# A nanobody against an SRPBCC domain protein

The starting design is a nanobody that lays its CDR3 loop across the strands and helices of an SRPBCC domain-containing protein from a Myxococcales bacterium. Every structure and effect on binding described here comes from computation, not experiment.

Target: MGETHIRTEINIDAPPSVVWAVLTDFSGFHEWNPMVVAAEGPATEGSTAKLHYRSNIGLHLRFRVRIMRSDPERELRWVGSRLGVSGEHYFLLMAEGSGTHFVHGEVFRGLLAGPMSFLFRDQVPVFDTFNRALKDVAEHRFKTAGVAPTDGTGQARP

Starting nanobody: QVQLVESGGGLVQAGGSLRLSCAASGLIFSRYIFGWFRQAPGKEREFVAAIYRGGSTDYADSVKGRFTISRDNSKNTQYLQMNSLKPEDTAVYYCAAIIKLSGYAWNFDVYWGQGTQVTVSS

Backbone model:
Amino acid sequence: MGETHIRTEINIDAPPSVVWAVLTDFSGFHEWNPMVVAAEGPATEGSTAKLHYRSNIGLHLRFRVRIMRSDPERELRWVGSRLGVSGEHYFLLMAEGSGTHFVHGEVFRGLLAGPMSFLFRDQVPVFDTFNRALKDVAEHRFKTAGVAPTDGTGQARP
Amino acid sequence: QVQLVESGGGLVQAGGSLRLSCAASGLIFSRYIFGWFRQAPGKEREFVAAIYRGGSTDYADSVKGRFTISRDNSKNTQYLQMNSLKPEDTAVYYCAAIIKLSGYAWNFDVYWGQGTQVTVSS
């Protein structure tokens, strides 16, 4: 039985509250999330969620996970398993200045031989793509949250 | 309705050879990774051989140099040539068809055959 750990990091110019809101708004995933197109179920500890992964070939896979940690603005963690392999997927948020240091990883454990080893290779670029998409959305949301309504002339109002 | 049907199993003396076949239907054969796994009584299912879309192959250390996996896209069939068979190779052999749906690790599907018995007597 083997273990493989994927760990990636990115700095996001938005506070942990904004990053957390984007990350846990499952209904919004289809708009920004390159890994997961939809998720069903609450993001609360002890609950079960069904993840619908984004597919390059028009097929959909549903993957059931159990939410192991859901500590607002700090940690979201879930576990799923299939075919003798388990995956512990985690997101860590740490306040850093006025922004967030975001850690995104997964630990794979179990039978990681042959095709399974092949399937689980090269995950860092996949996770980095997720991280950049989250960064873009969170930063955009944060920046536009300060825009005041206009008075009909296109100018901001106090 | 993907279907995988193994054939070619049976009883053989140590040192002998067998060729397993796995015919696939209900799928676009060229899109899949194919493999063989085996399960001996009282043991967990283990990887034997795989052949990837580009034709590269991978083998468990215990069979390397003795077993050869191949695929014939025109016949929608994959093969496992097993030479220099040992009693330790005795198991039910399962073919598998695996398709990667994106770059993400968990985003794959797998289909299994029903298995074919291989028994190697000493």

Numbering is sequential along each chain, not an antibody scheme. The nanobody's Tyr104, Ala105 and Trp106 sit among largely hydrophobic target side chains, while its CDR1, CDR2 and framework cover the stretch around target Pro115 and Phe118. Each step mutates the incumbent, the best nanobody so far.

## The middle of CDR3, and CDR2

Step 1. Does A105K in CDR3 make a stronger binder, a weaker one, or no change?

Result: A far weaker binder is predicted. Ala105 nestles against target Phe108, Phe120 and Gln123, and its backbone hydrogen-bonds to Gln123. Lysine yields no reliable pose, probably because a long, charged chain suits this greasy spot poorly.

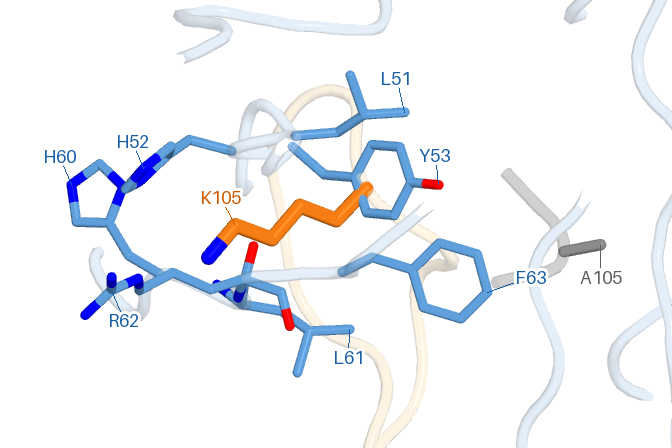
A105K overlaid on the earlier pose, with the old side chain gray, the new one orange, and target residues, including Tyr53, Leu61 and Phe63, blue. Throughout, dashed lines are the polar contacts of just the one model drawn; the text goes by what most predictions agree on, which may be fewer bonds.

Step 2. Would swapping the incumbent for A105N improve our hit?

Result: No, a large predicted setback. Asparagine is shorter and uncharged, yet its placement is also uncertain. A polar amide may be costly beside the two target phenylalanines that alanine touches.

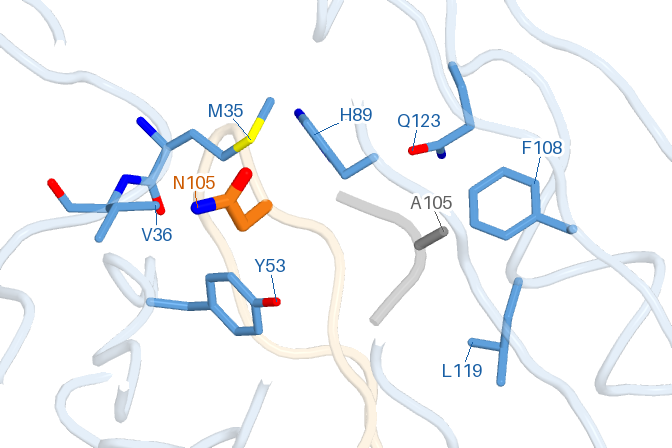
A105N overlaid on the earlier pose, with target Tyr53, Phe108 and Gln123.

Step 3. With Y52L in CDR2, would the complex be more or less stable?

Result: About equally stable in the model, so Tyr52 stays. Tyrosine hydrogen-bonds to the target's Gly114 backbone and leans on Phe118, whereas leucine makes no lasting contact. A new contact between nanobody Trp112 and target Leu83 may offset the loss.

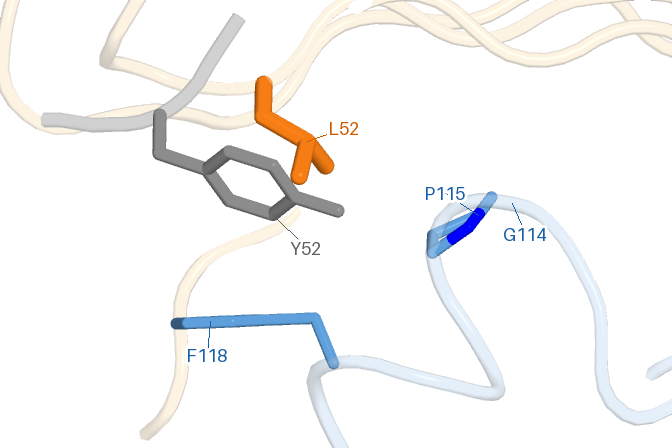
Y52L with target Gly114, Pro115 and Phe118.

Step 4. Where does A105T belong: stronger, weaker or unchanged?

Result: Much weaker, as computed, with no dependable pose. Threonine is modest in size, but it brings a branch and a hydroxyl to alanine's place beside the target's aromatic rings, and either could interfere.

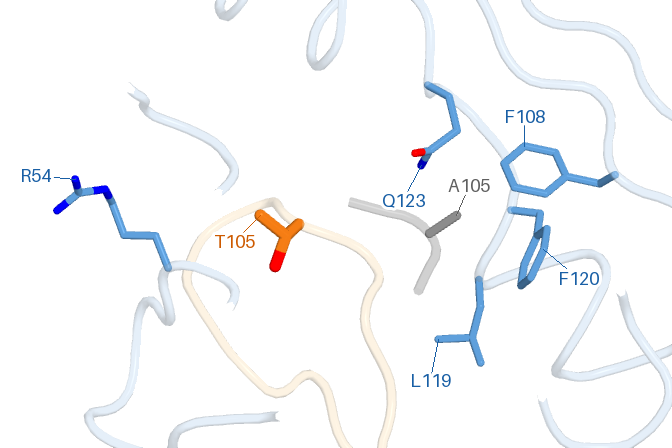
A105T overlaid on the earlier pose, with target Phe108, Phe120 and Gln123.

## CDR3 positions 102 to 105

Step 5. Would trading the incumbent for S102R with Y104H be an improvement?

Result: No, the prediction is a severe setback, and the complex cannot be placed with confidence. Ser102 only grazes target Arg54 and Asn56. Tyr104 touches target Met35, Tyr53, His89, Val126 and Phe127 and hydrogen-bonds to His89 and Glu106. Histidine may fall short of those partners, but this pair cannot apportion blame.

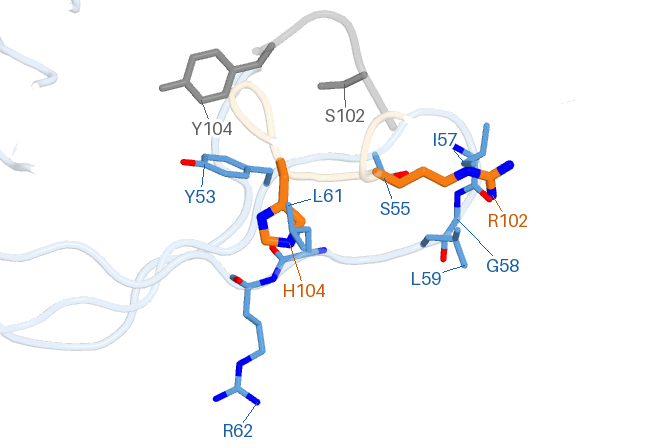
S102R and Y104H overlaid on the earlier pose, with target Tyr53, Ser55 and Ile57.

Step 6. If Y104L and A105D went in together, would the complex gain or lose stability?

Result: It is expected to be far less stable, and no trustworthy pose emerges. Leucine cannot make tyrosine's side-chain hydrogen bonds, and aspartate puts a charge in alanine's hydrophobic niche. Either or both could be responsible.

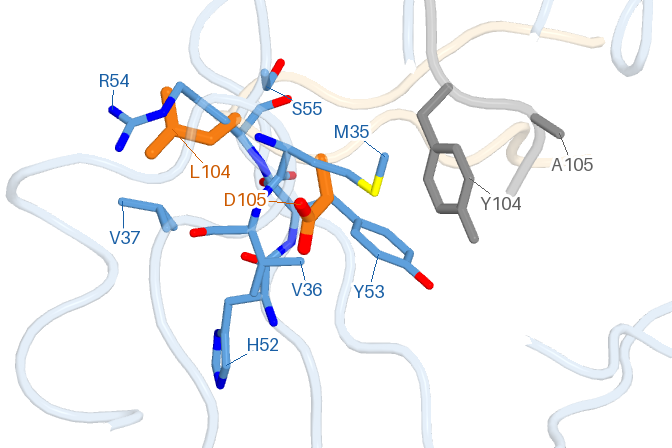
Y104L and A105D overlaid on the earlier pose, with target Met35, Tyr53 and Arg54.

Step 7. Is S102R alone a stronger binder, a weaker one, or no different?

Result: Predicted to be far weaker, without a settled pose, so arginine could by itself account for step 5. Serine's light contacts do not explain this, though bulk and positive charge near target Arg54 are plausible liabilities.

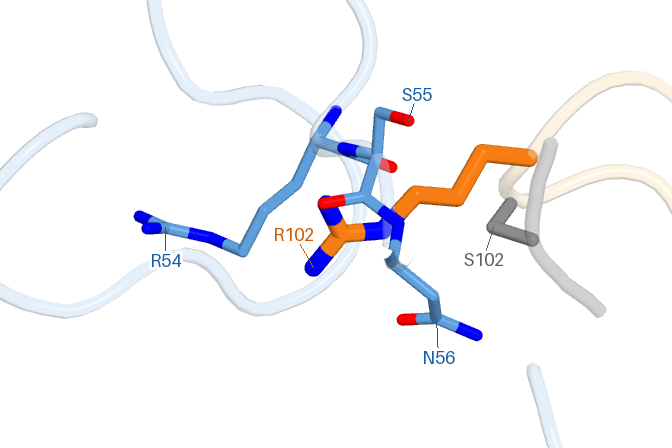
S102R overlaid on the earlier pose, with target Arg54, Ser55 and Asn56.

Step 8. Would S102V improve on the incumbent?

Result: No, a modelled setback. Valine still brushes target Arg54 but leaves Asn56. Nanobody Leu101 gains target Leu61, while Tyr52 loses its hydrogen bond and Tyr104 loses target Val126. Position 102 may matter through loop shape more than direct contact.

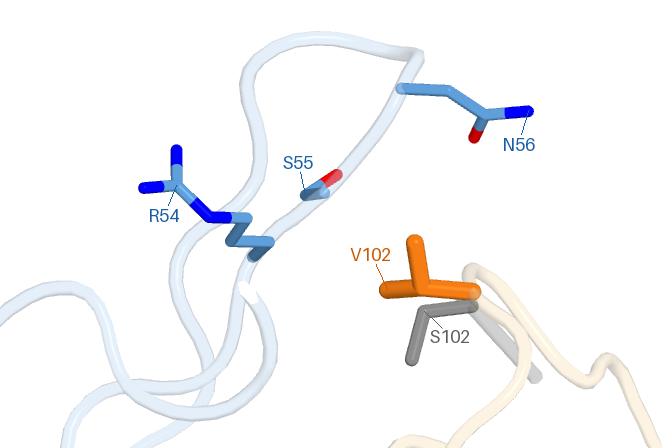
S102V with target Arg54, Ser55 and Asn56.

## The flank and middle of CDR3

Step 9. Would D109E leave the complex more or less stable?

Result: More stable, by prediction, and it becomes the incumbent. Both acids form a salt bridge with Arg82 on a target strand, and nanobody Lys100 loses its hydrogen bond to the target's Leu119 backbone. These contacts do not explain the gain, although glutamate's longer reach may ease the pairing.

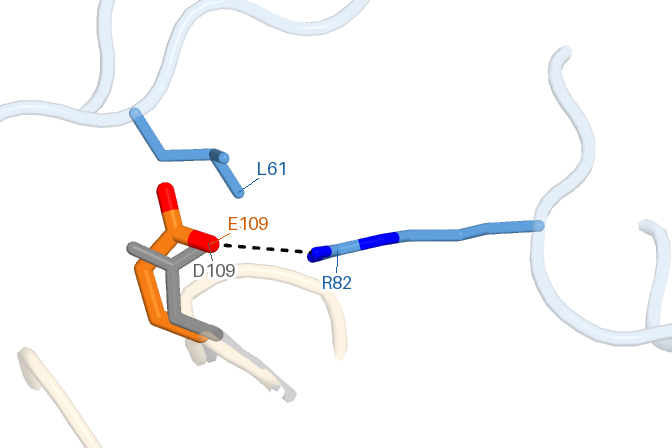
D109E with target Leu61 and Arg82.

Step 10. How should we class A105V: stronger, weaker or unchanged?

Result: Weaker in the model. Valine keeps alanine's contacts and adds target Leu119, and nanobody Trp112 reaches target Leu83. However, nanobody Ile98 loses Leu119 and Trp106 loses target Phe120. The branched side chain seems to crowd its neighbours, so being nonpolar is not enough.

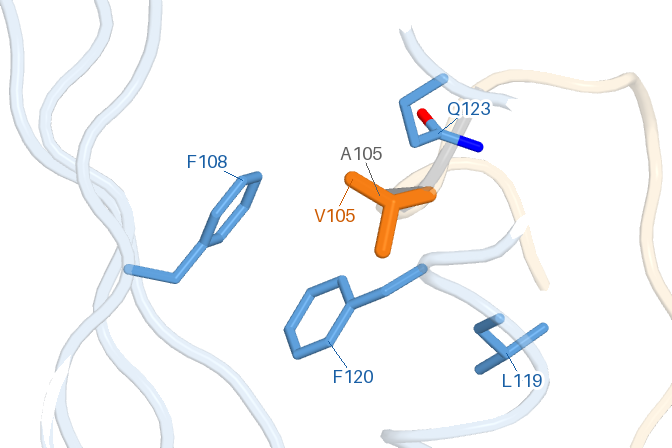
A105V with target Phe108, Leu119, Phe120 and Gln123.

Step 11. Would replacing the incumbent with A105P improve our hit?

Result: Yes, a predicted improvement, and it is carried forward. Proline rests on target Met35, Tyr53 and Gln123, giving up alanine's phenylalanine contacts and hydrogen bond, and the pose shifts. In the nanobody framework, Phe37 gains target Leu111 and Leu112, and Arg45 gains Leu111. Nanobody Phe47 leaves target Ala113 and Gly114, and Ala50 leaves Pro115. The compact, nonpolar ring may hold CDR3 in a shape that seats the framework better.

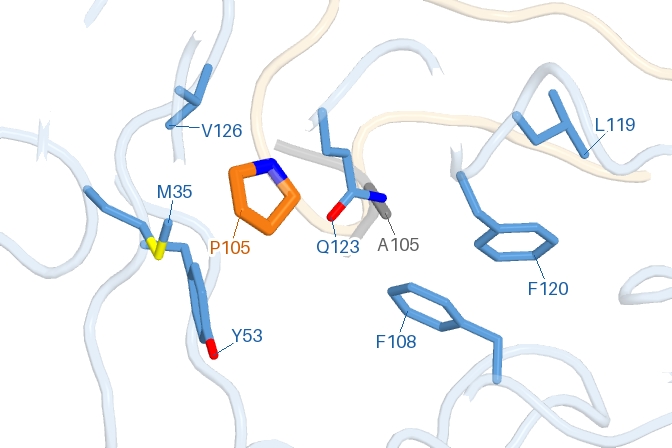
A105P with target Met35, Tyr53, Phe108, Phe120 and Gln123.

## CDR1 and the length of CDR3

Step 12. With I33T in CDR1 and G103H in CDR3, is the complex more or less stable?

Result: More stable, as computed, and both mutations join the incumbent. Thr33 keeps isoleucine's contact with target Phe118 and adds Met116. Gly103 now only skims the target, whereas histidine offers a ring that lies against helical Asp122 and Val126. Neither mutation can be credited alone.

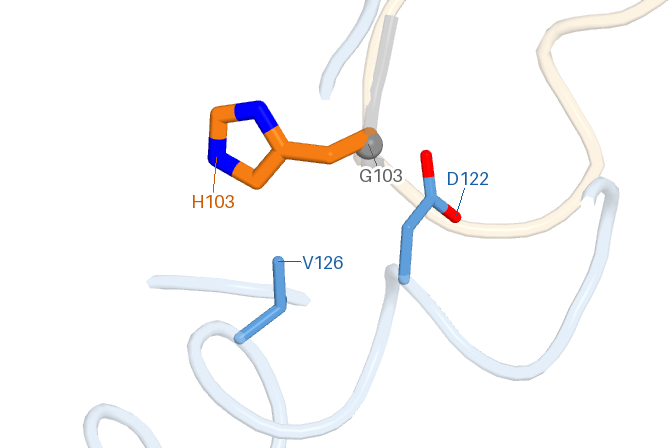
G103H with target Asp122 and Val126.

Step 13. Does P105G with F108R give a stronger binder, a weaker one, or no change?

Result: A much weaker one is predicted, with no credible pose. Glycine removes proline's packing and rigidity. The nanobody's Phe108 lies on target Leu83, Leu119 and Phe120 and hydrogen-bonds through its backbone to Arg82, an unpromising setting for another positive charge. The two effects cannot be separated.

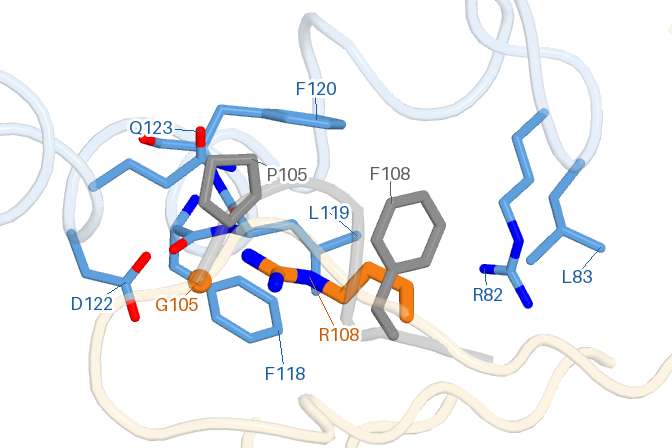
P105G and F108R overlaid on the earlier pose, with target Arg82, Leu83, Leu119 and Phe120.

Step 14. Would the Y104W variant be an improvement?

Result: No, the model calls it a lateral change, and Tyr104 stays. In the shifted pose, tyrosine touches just target Arg54 and Val126. Tryptophan keeps both and adds packing and a hydrogen bond with Asn56, while nanobody Pro105 gains Val126. More contacts need not bring a predicted benefit.

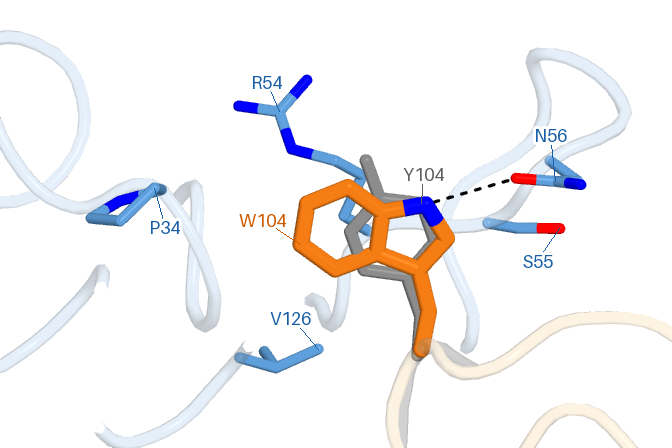
Y104W with target Arg54, Asn56 and Val126.

Step 15. If I98Q and S102G went in, would stability rise or fall?

Result: It is predicted to fall sharply, and the pose becomes uncertain. Ile98 sits on target Met116 and Leu119, nonpolar company for a glutamine. Ser102 now rests on target Asn56, and glycine may loosen the loop there. Either could contribute.

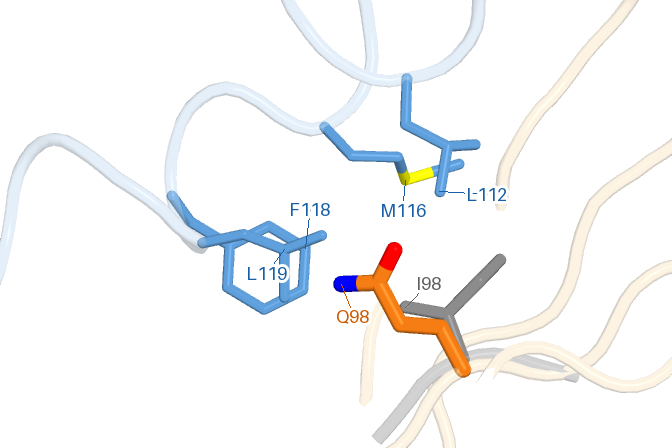
I98Q overlaid on the earlier pose, with target Met116 and Leu119.

Step 16. Is I98V with H103G stronger, weaker or unchanged?

Result: Far weaker, by prediction, with no firm placement. Valine shortens the reach toward target Met116 and Leu119, and glycine removes the ring lying on Asp122 and Val126. Lost packing is a plausible cause, but neither mutation is isolated.

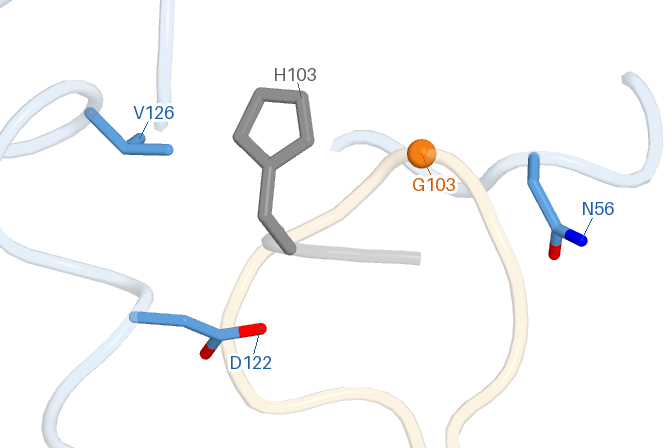
H103G overlaid on the earlier pose, with target Asn56, Asp122 and Val126.

## The whole interface

The best design carries I33T, G103H, A105P and D109E. It has a confidently modelled interface and is predicted to bind far better than the start.

Final nanobody: QVQLVESGGGLVQAGGSLRLSCAASGLIFSRYTFGWFRQAPGKEREFVAAIYRGGSTDYADSVKGRFTISRDNSKNTQYLQMNSLKPEDTAVYYCAAIIKLSHYPWNFEVYWGQGTQVTVSS

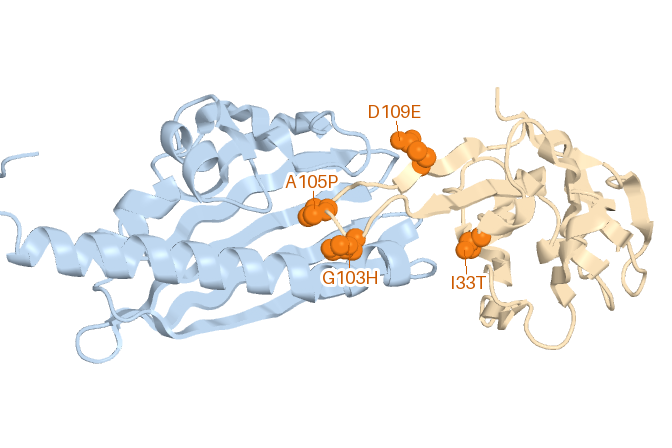
The final complex, target pale blue and nanobody pale orange, with side chains that differ from the start as orange spheres.

The predictions favor a hydrophobic CDR3 core. Nanobody Trp106, never mutated, lies against target strand residues including Tyr53, Phe63 and Phe108, while nanobody Ile98 and Phe108 cover target Leu119. Framework Phe37, Arg45 and Trp112 gather around target Leu111. Around this core, the predictions favor proline at 105, glutamate at 109 facing target Arg82, serine at 102, and Thr33 and His103 as a pair. Position 104 accepts either large aromatic tried, and 52 tolerates leucine in the starting pose.

They disfavor charged, polar or branched side chains at 105, and arginine or valine at 102. Replacing Ile98 or the nanobody's Phe108, or shrinking Tyr104, also looks risky, though that evidence comes only from paired mutations.